Target: glycine cleavage system protein H from unclassified Candidatus Altiarchaeales.

Target sequence: MKVDEFMFPNELKYMKGHMWVSLEGKKALLGLTSLGASLSKEIVHIDLPLEDEVFEALEPLASFETIKSVTEVNSPFRCRVLKTNQLLLDKPSLLNKDPYARGWIAQIEALDEIPQDELMNVGEAVKYYKQILSAERDKYKGIYE

Starting binder sequence: DFTEEDREEAIKFFIAQKYEIYEALKKEAKGDKELRKKLRKEYYKELRDFIKRMDELLKEKNQ

Folding the sequences together gives this model.
Amino acid sequence: MKVDEFMFPNELKYMKGHMWVSLEGKKALLGLTSLGASLSKEIVHIDLPLEDEVFEALEPLASFETIKSVTEVNSPFRCRVLKTNQLLLDKPSLLNKDPYARGWIAQIEALDEIPQDELMNVGEAVKYYKQILSAERDKYKGIYE
Amino acid sequence: DFTEEDREEAIKFFIAQKYEIYEALKKEAKGDKELRKKLRKEYYKELRDFIKRMDELLKEKNQ
């Protein structure tokens, strides 16, 4: 499904903060949506979590630097970090160029039952982000159109 | 002269040096959430200040 020109793959889950979550049992892969990466513009650096580090739901597990701000990436649920994408330390632009594939950020393992109803399916995500994008365009009229 | 390519290389070099130190400090602070937050804040402050300095150098060349 799409929000404007931005693809939202049907098989993924989503959360607030422009994140996608690919679930496989108790494991999950995390990344930024193409919309989130586009709104961040040029990403110049990302700070990754440590392997085996534990995070609570909604706790920041990574952060990335753009020219003007630092943006946090929040854990979707209580988890342990299994792996991180070390390519992003050298090529943070993969977050912009290939957000759903090579631009993955971390693989995590749930430490509790995954709260499936707190993750948005693609339909819910598209509805939510259409509203968010419309509100942001009203603030920045004349910049994107 | 200082070019946009020089700026990008300088930022990469700064990150390569400072992130290694920051990574070591993160490992020592594992499990101490307040210290981890403080270390991240300090690291990003240094990085942002360096980027600002590089942008100023680029701007001086274009005057």

All structures, and every judgment that a substitution strengthens, weakens or preserves binding, are computed rather than measured.

## Design 1

The starting binder, the first incumbent, receives I15V, Y19F, K30S and K33G. Its Ile15 and Tyr19 pack against target His45, with Tyr19 also touching Leu89 and hydrogen-bonding to Asp47. Binder Lys30 meets target Leu50, Glu51 and Glu53, and binder Lys33 pairs with target Glu59.

Computationally, this variant binds comparably to the incumbent, which stays. Val15 and Phe19 still cover target His45, while Ser30 and Gly33 contribute little. Binder Lys37 picks up target Glu59, perhaps offsetting the losses.

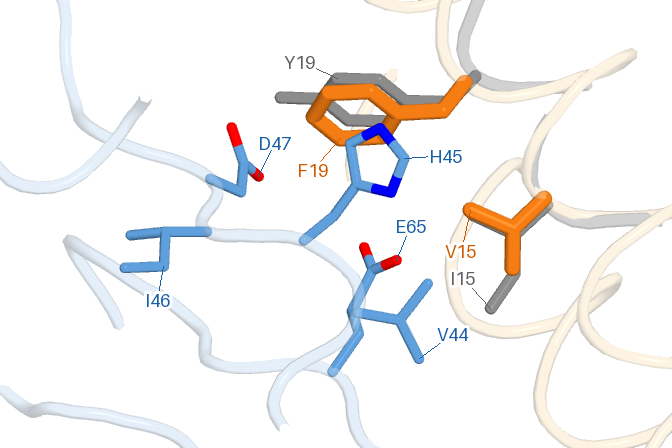
Y19F and I15V near target Val44, His45, Asp47 and Glu65, with the old binder overlaid on the new pose (old side chains gray, new ones orange, target residues blue). These views use one predicted model apiece and draw its polar contacts as dashes; the text follows the consensus of the predictions, so the two can differ.

## Design 2

K27Q replaces a first-helix lysine that rests against target Leu50.

Adding K27Q to the binder should make binding much tighter, and this design becomes the incumbent. Gln27 only grazes target Leu50. Binder Ile51 gains packing on target Lys68, while binder Tyr19 leaves target Asp47. These shifts do not readily explain so large a gain.

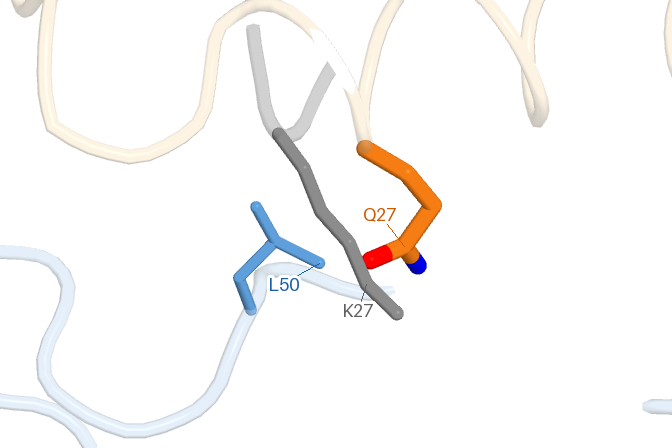
K27Q beside target Leu50.

## Design 3

F13E alters a first-helix phenylalanine with no persistent target contact.

In silico, the variant's affinity declines relative to the incumbent, and the substitution is dropped. Glu13 also stays off the target, but binder Arg40 loses its packing on target Phe55. The effect is presumably indirect, perhaps because the ring supports the binder's own fold.

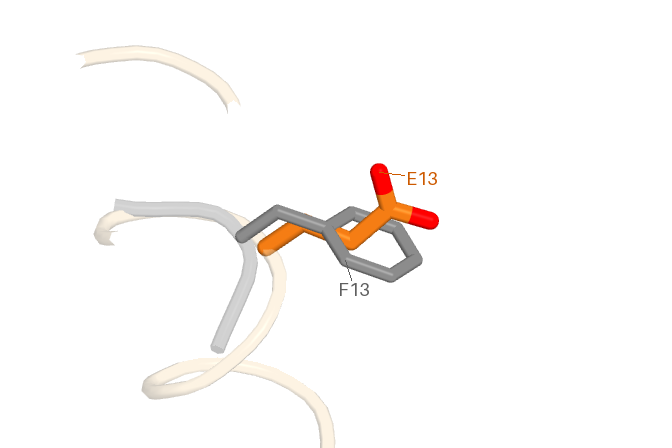
F13E, with no target residue close enough to be drawn.

## Design 4

K12R and K33V are combined. Binder Lys12 forms a salt bridge with target Glu42 and packs on Ile67, while binder Lys33 brushes target Val54.

This binder is predicted to bind more weakly than the incumbent and is set aside. Arg12 keeps the salt bridge but packs on target Val44, and Val33 loses contact. Binder Arg40 also parts from target Glu53 and Phe55, which may contribute, though neither substitution can be singled out.

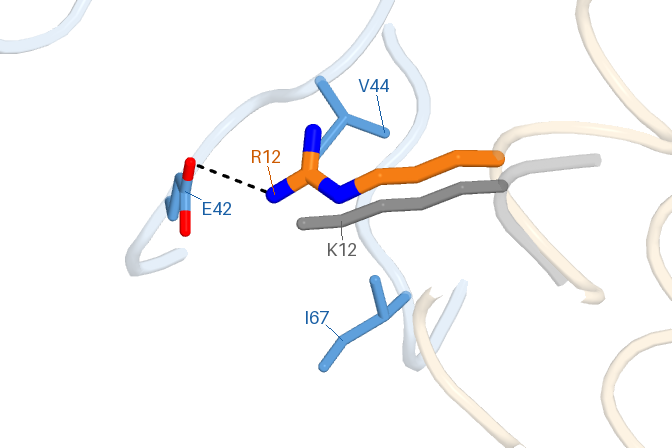
K12R near target Glu42, Val44 and Ile67.

## Design 5

E4V and Y43W alter two lightly engaged residues: binder Glu4 skims target Ile67, and binder Tyr43 skims target His45, Asp47 and Glu65.

Computationally, the binder carrying both compares unfavorably with the incumbent, so neither is kept. Val4 makes no lasting contact, and Trp43 hydrogen-bonds to target Glu65. The neighboring binder Tyr44 loses its hold on target Asp47, possibly displaced by the larger ring.

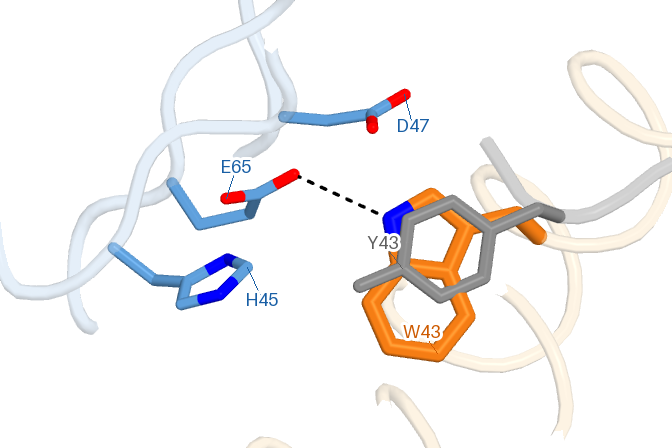
Y43W near target His45, Asp47 and Glu65.

## Design 6

Y19R replaces the first-helix tyrosine that packs on target His45.

This substitution should weaken binding, and the incumbent stands. Arg19 turns toward target Leu89 and forms a salt bridge with Asp90, while binder Arg7 and Arg48 lose backbone hydrogen bonds to target Ile67 and Val70, respectively. The new ion pair apparently fails to repay those losses and the missing ring against His45.

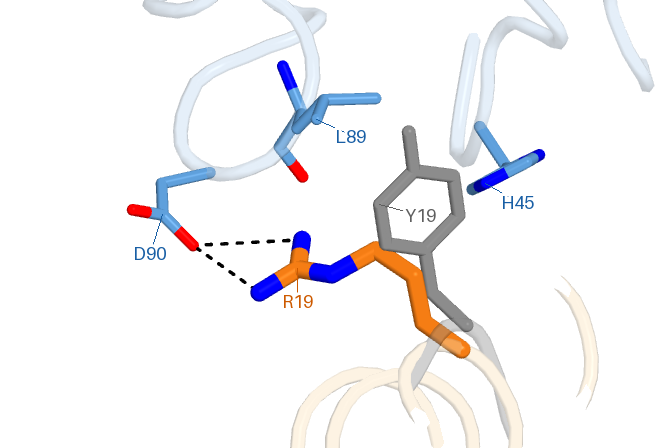
Y19R near target His45, Leu89 and Asp90, with the old binder overlaid on the new pose.

## Design 7

Y22F, K33V, R36Q and L47F enter together. Binder Tyr22 hydrogen-bonds to target Asp47, Lys33 brushes target Val54, Arg36 pairs with target Glu53, and Leu47 packs on target Glu65 and Val70.

In silico, affinity falls far below the incumbent's, and the set is discarded. No reliable pose emerges. Removing a hydroxyl and a positive charge that face target carboxylates could be costly, as could crowding by Phe47.

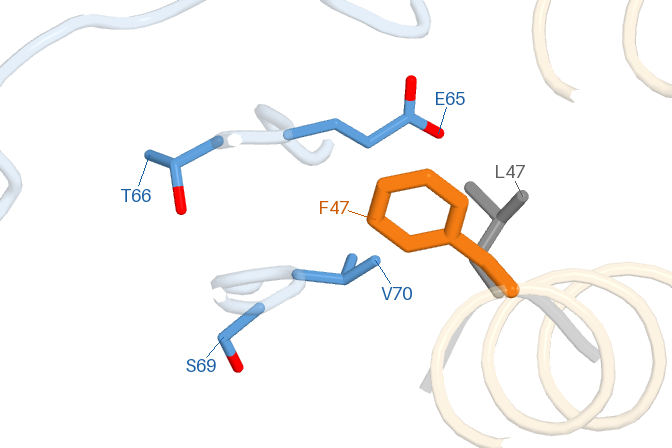
L47F near target Glu65, Thr66, Ser69 and Val70.

## Design 8

K26E and R48V replace two basic residues. Binder Lys26 pairs with target Asp47, hydrogen-bonds to the Leu48 backbone and packs on Leu50. Binder Arg48 pairs with target Glu72 and engages Val70.

This binder is expected to bind far more weakly than the incumbent, which remains. Neither new side chain holds the target, and binder Tyr22 loses its hydrogen bond to target Asp47. Glutamate is probably repelled by this acidic surface, while valine lacks arginine's reach and charge.

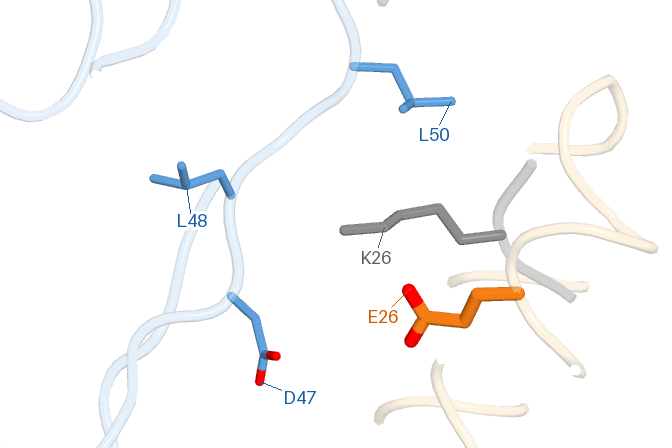
K26E near target Asp47, Leu48 and Leu50.

## Design 9

I15Y and K26Y place tyrosines where binder Ile15 packs on target His45 and binder Lys26 spans target Asp47, Leu48 and Leu50.

Computationally, the pair compares very unfavorably with the incumbent and is not retained. The binder cannot be placed with confidence. Added bulk at either site, or the lost charge facing target Asp47, may be responsible.

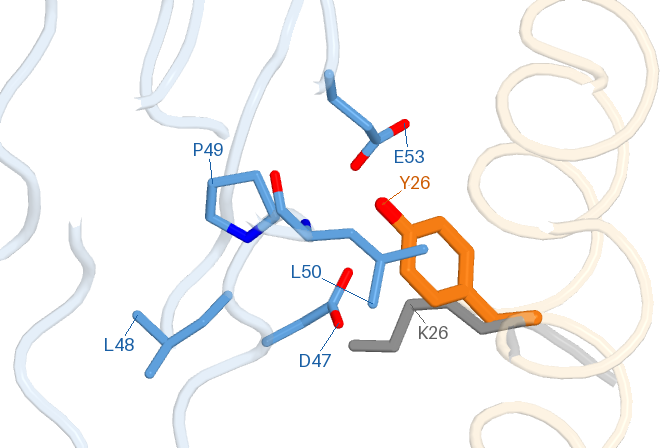
K26Y near target Asp47, Leu48 and Leu50, with the variant overlaid on the earlier design's pose.

## Design 10

I15K and Y19W replace binder Ile15 and Tyr19, which both lie against target His45.

Adding these substitutions should make binding much weaker, and both are dropped. The modelled pose is too uncertain to yield contacts. A charged side chain and a larger ring may fit poorly around that histidine, but their effects cannot be separated.

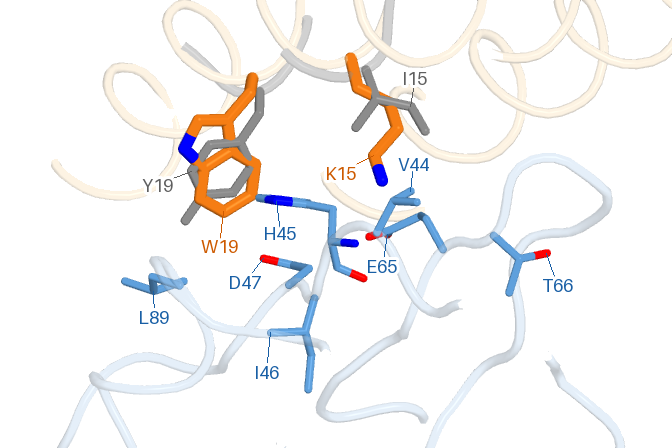
I15K and Y19W near target Val44, His45, Asp47 and Leu89, with the variant overlaid on the earlier design's pose.

## Design 11

K30L and K33R alter the binder's loop and second helix, where Lys30 rests on target Leu50 and Lys33 brushes target Val54.

In silico, affinity improves over the incumbent, and both substitutions are carried forward. Leu30 packs on target Leu50, while Arg33 hydrogen-bonds to the target's Val54 backbone and pairs with Glu59. Binder Arg40 also gains a salt bridge to target Asp47. A nonpolar partner for the leucine and a far-reaching cation for the glutamate are both plausible contributors.

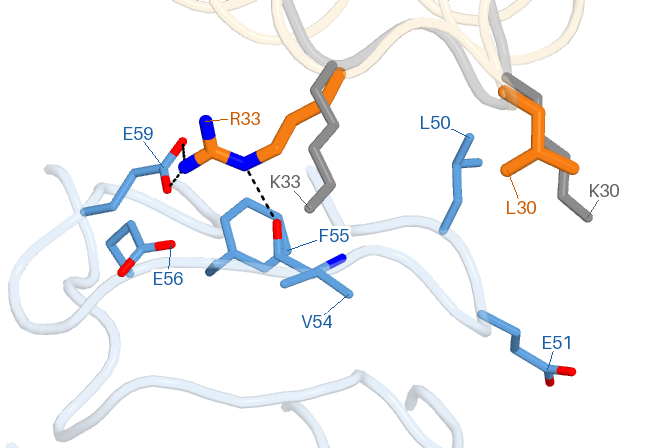
K33R and K30L near target Leu50, Val54 and Glu59.

## Design 12

Y19H replaces binder Tyr19, which now packs on target His45 and Asp47.

This binder is predicted to bind about as strongly as the incumbent, which is kept. His19 packs on target His45 and hydrogen-bonds to it. As with the earlier phenylalanine, a ring of modest size seems sufficient here.

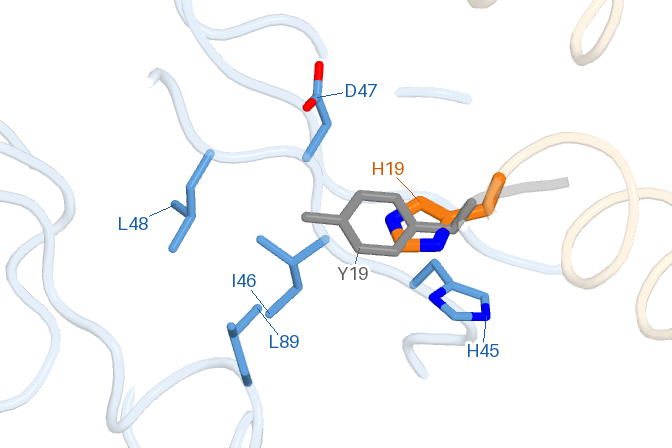
Y19H near target His45, Asp47 and Leu89.

## Design 13

R36V removes a second-helix arginine that packs against target Glu53 and forms a salt bridge with it.

Computationally, the variant binds far less favorably than the incumbent and is set aside. Val36 packs on target Leu50, while binder Lys26 loses its contacts with target Leu48 and Leu50. In this background, the lost ion pair and the disturbance of Lys26 probably outweigh the new packing.

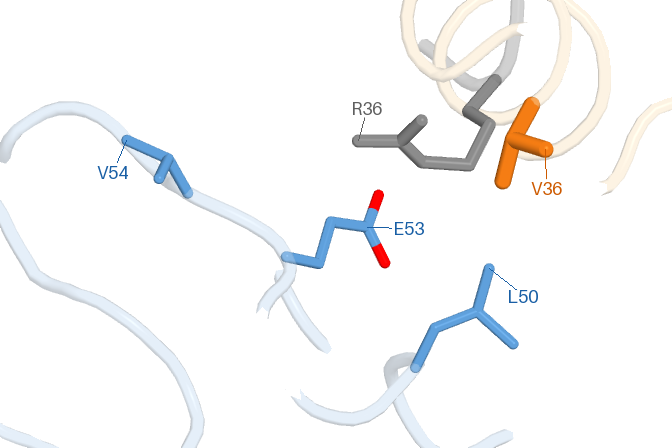
R36V near target Leu50, Glu53 and Val54.

## Design 14

K26N, Q27L, R40L and Y44H are combined. Binder Lys26 and Gln27 touch target Leu50, with Lys26 also holding Asp47 and Leu48. Binder Arg40 pairs with target Asp47 and Glu53, and binder Tyr44 contacts target Asp47, Ala62, Ser63, Val70 and Glu72.

These substitutions should weaken binding greatly, so the incumbent stays. Asn26 and Leu27 disengage, Leu40 merely packs on target Asp47, and His44 hydrogen-bonds to target Asp47 and Glu65. Stripping positive charge from around Asp47 is a likely cause.

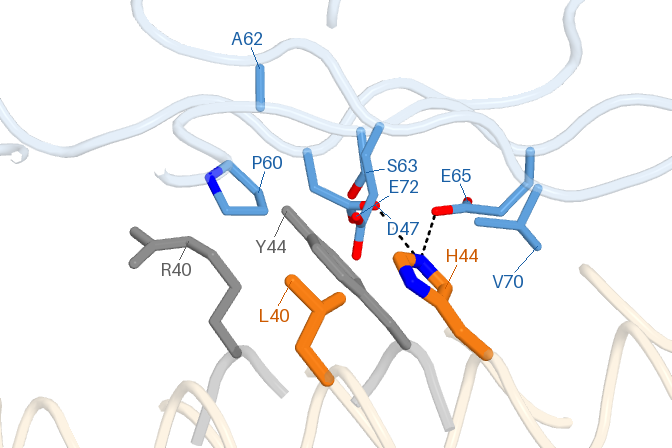
Y44H and R40L near target Asp47, Ser63, Glu65, Val70 and Glu72.

## Design 15

Y19H is paired with K26R. Binder Tyr19 packs on target His45 and Asp47, and binder Lys26 engages target Asp47, Leu48 and Leu50.

In silico, affinity declines sharply relative to the incumbent, and the pair is dropped. His19 behaves as before, and Arg26 reproduces the lysine's contacts, though binder Arg40 loses target Asp47 and binder Tyr44 loses target Ala62. Since Y19H alone is neutral, K26R or the combination is implicated, but the contacts hardly account for the size of the fall.

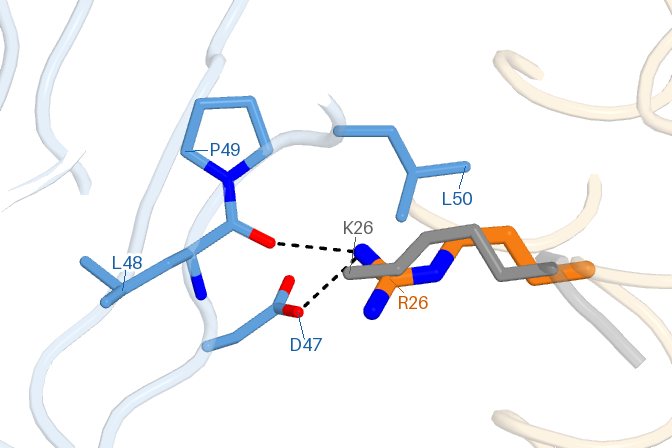
K26R near target Asp47, Leu48 and Leu50.

## Design 16

Y22W, E23S, K26M and I51G enter together. Binder Tyr22 and Lys26 bond to target Asp47, binder Glu23 sits near that like charge, and binder Ile51 packs on target Lys68 and Ser69.

This binder is expected to bind much more weakly than the incumbent, which remains. No dependable pose is found. Any relief of repulsion is probably outweighed by removing polar partners of Asp47 and putting a helix-destabilizing glycine at a packing position.

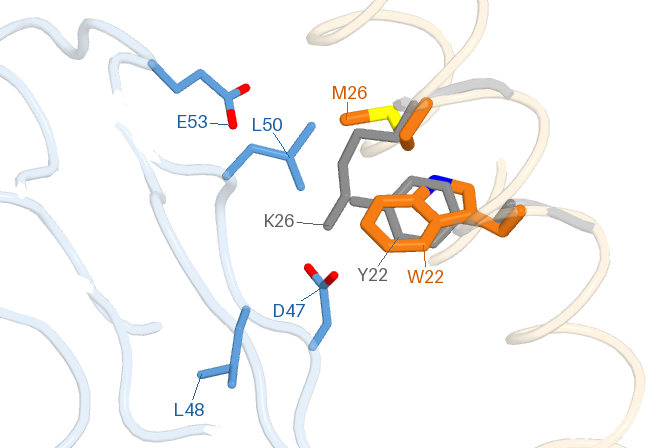
K26M and Y22W near target Asp47, Leu48, Leu50 and Glu53.

## Design 17

K26R, R36V, Y44R and D55N are combined. Binder Lys26 holds target Asp47, Leu48 and Leu50, and binder Arg36 pairs with target Glu53. Binder Tyr44 stretches from target Asp47 to Glu72, while binder Asp55 has no stable contact.

Computationally, this variant compares favorably with the incumbent and replaces it. Arg26 keeps the lysine's contacts, Val36 packs on target Leu50, and Asn55 grazes target Ile67 and Lys68. Arg44 forms salt bridges with target Asp47 and Glu72, hydrogen-bonds to Ser63 and packs on Val70. Because K26R and R36V appear in much poorer designs above, Arg44 may be compensating, although no variant isolates it.

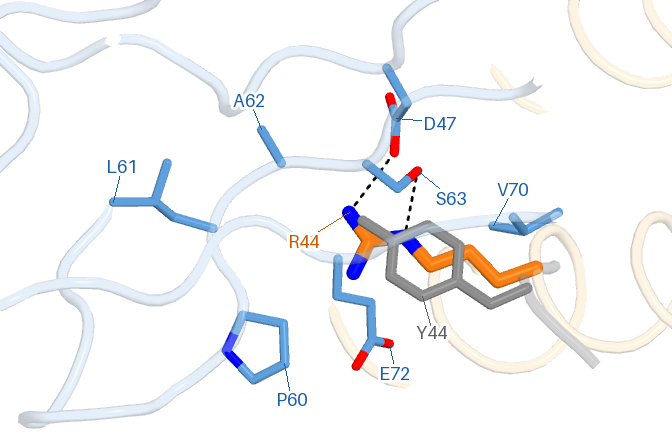
Y44R near target Asp47, Ser63, Val70 and Glu72.

## Design 18

Y43F and R44I alter adjacent second-helix residues. Binder Tyr43 packs on target Asp47, and binder Arg44 links target Asp47, Ser63 and Glu72.

Adding both should make binding much weaker, and neither is kept. Phe43 packs on target His45 and Asp47, while Ile44 retains only packing on target Ser63. The lost salt bridges are the likelier cause, since isoleucine offers nothing to the flanking carboxylates.

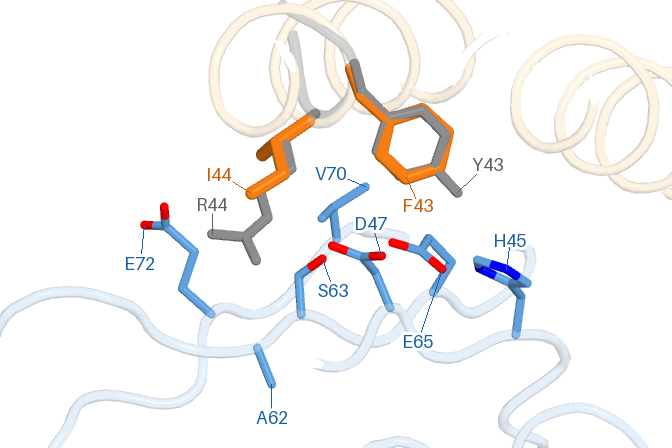
R44I and Y43F near target His45, Asp47, Ser63 and Glu72.

## What the predictions favor

Design 17 is the best overall, predicted to bind far more strongly than the starting binder through a confidently modelled interface. It carries K26R, K27Q, K30L, K33R, R36V, Y44R and D55N.

Final binder sequence: DFTEEDREEAIKFFIAQKYEIYEALRQEALGDRELVKKLRKEYRKELRDFIKRMNELLKEKNQ

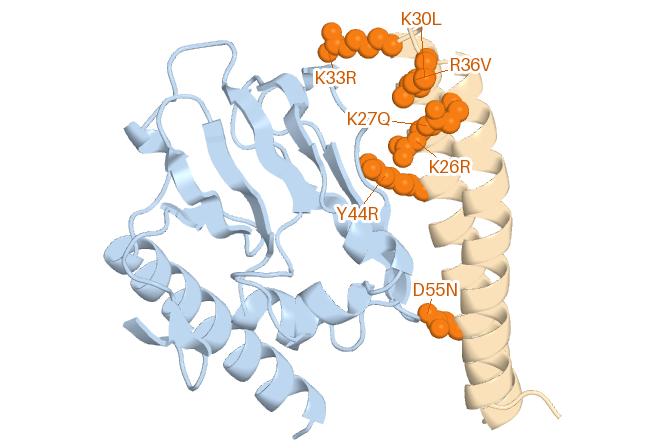
The final complex, with the target pale blue, the binder pale orange and side chains that differ from the start as orange spheres.

The predictions favor long, basic side chains facing the target's acidic strands. Target Asp47 is central, engaged by binder Arg26, Arg40 and Arg44 and by the Tyr22 hydroxyl. Binder Arg40 also serves target Glu53, Lys37 serves target Glu59, and Arg44 and Arg48 serve target Glu72.

Around this core, they favor moderately sized packing groups: a branched aliphatic residue at binder position 15 and a modest ring at 19 against target His45, Leu30 against target Leu50, and Leu47 and Ile51 along target Lys68 to Val70. Glutamine is preferred to lysine at binder position 27, and Phe13 is worth keeping despite lying off the interface.

They disfavor arginine at binder position 19 and combinations that remove the positive charge at 26, 40 or 44 or enlarge the residues facing target His45. Context matters: R36V is costly alone, and both it and Arg26 appear in a predicted improvement only alongside Y44R and D55N.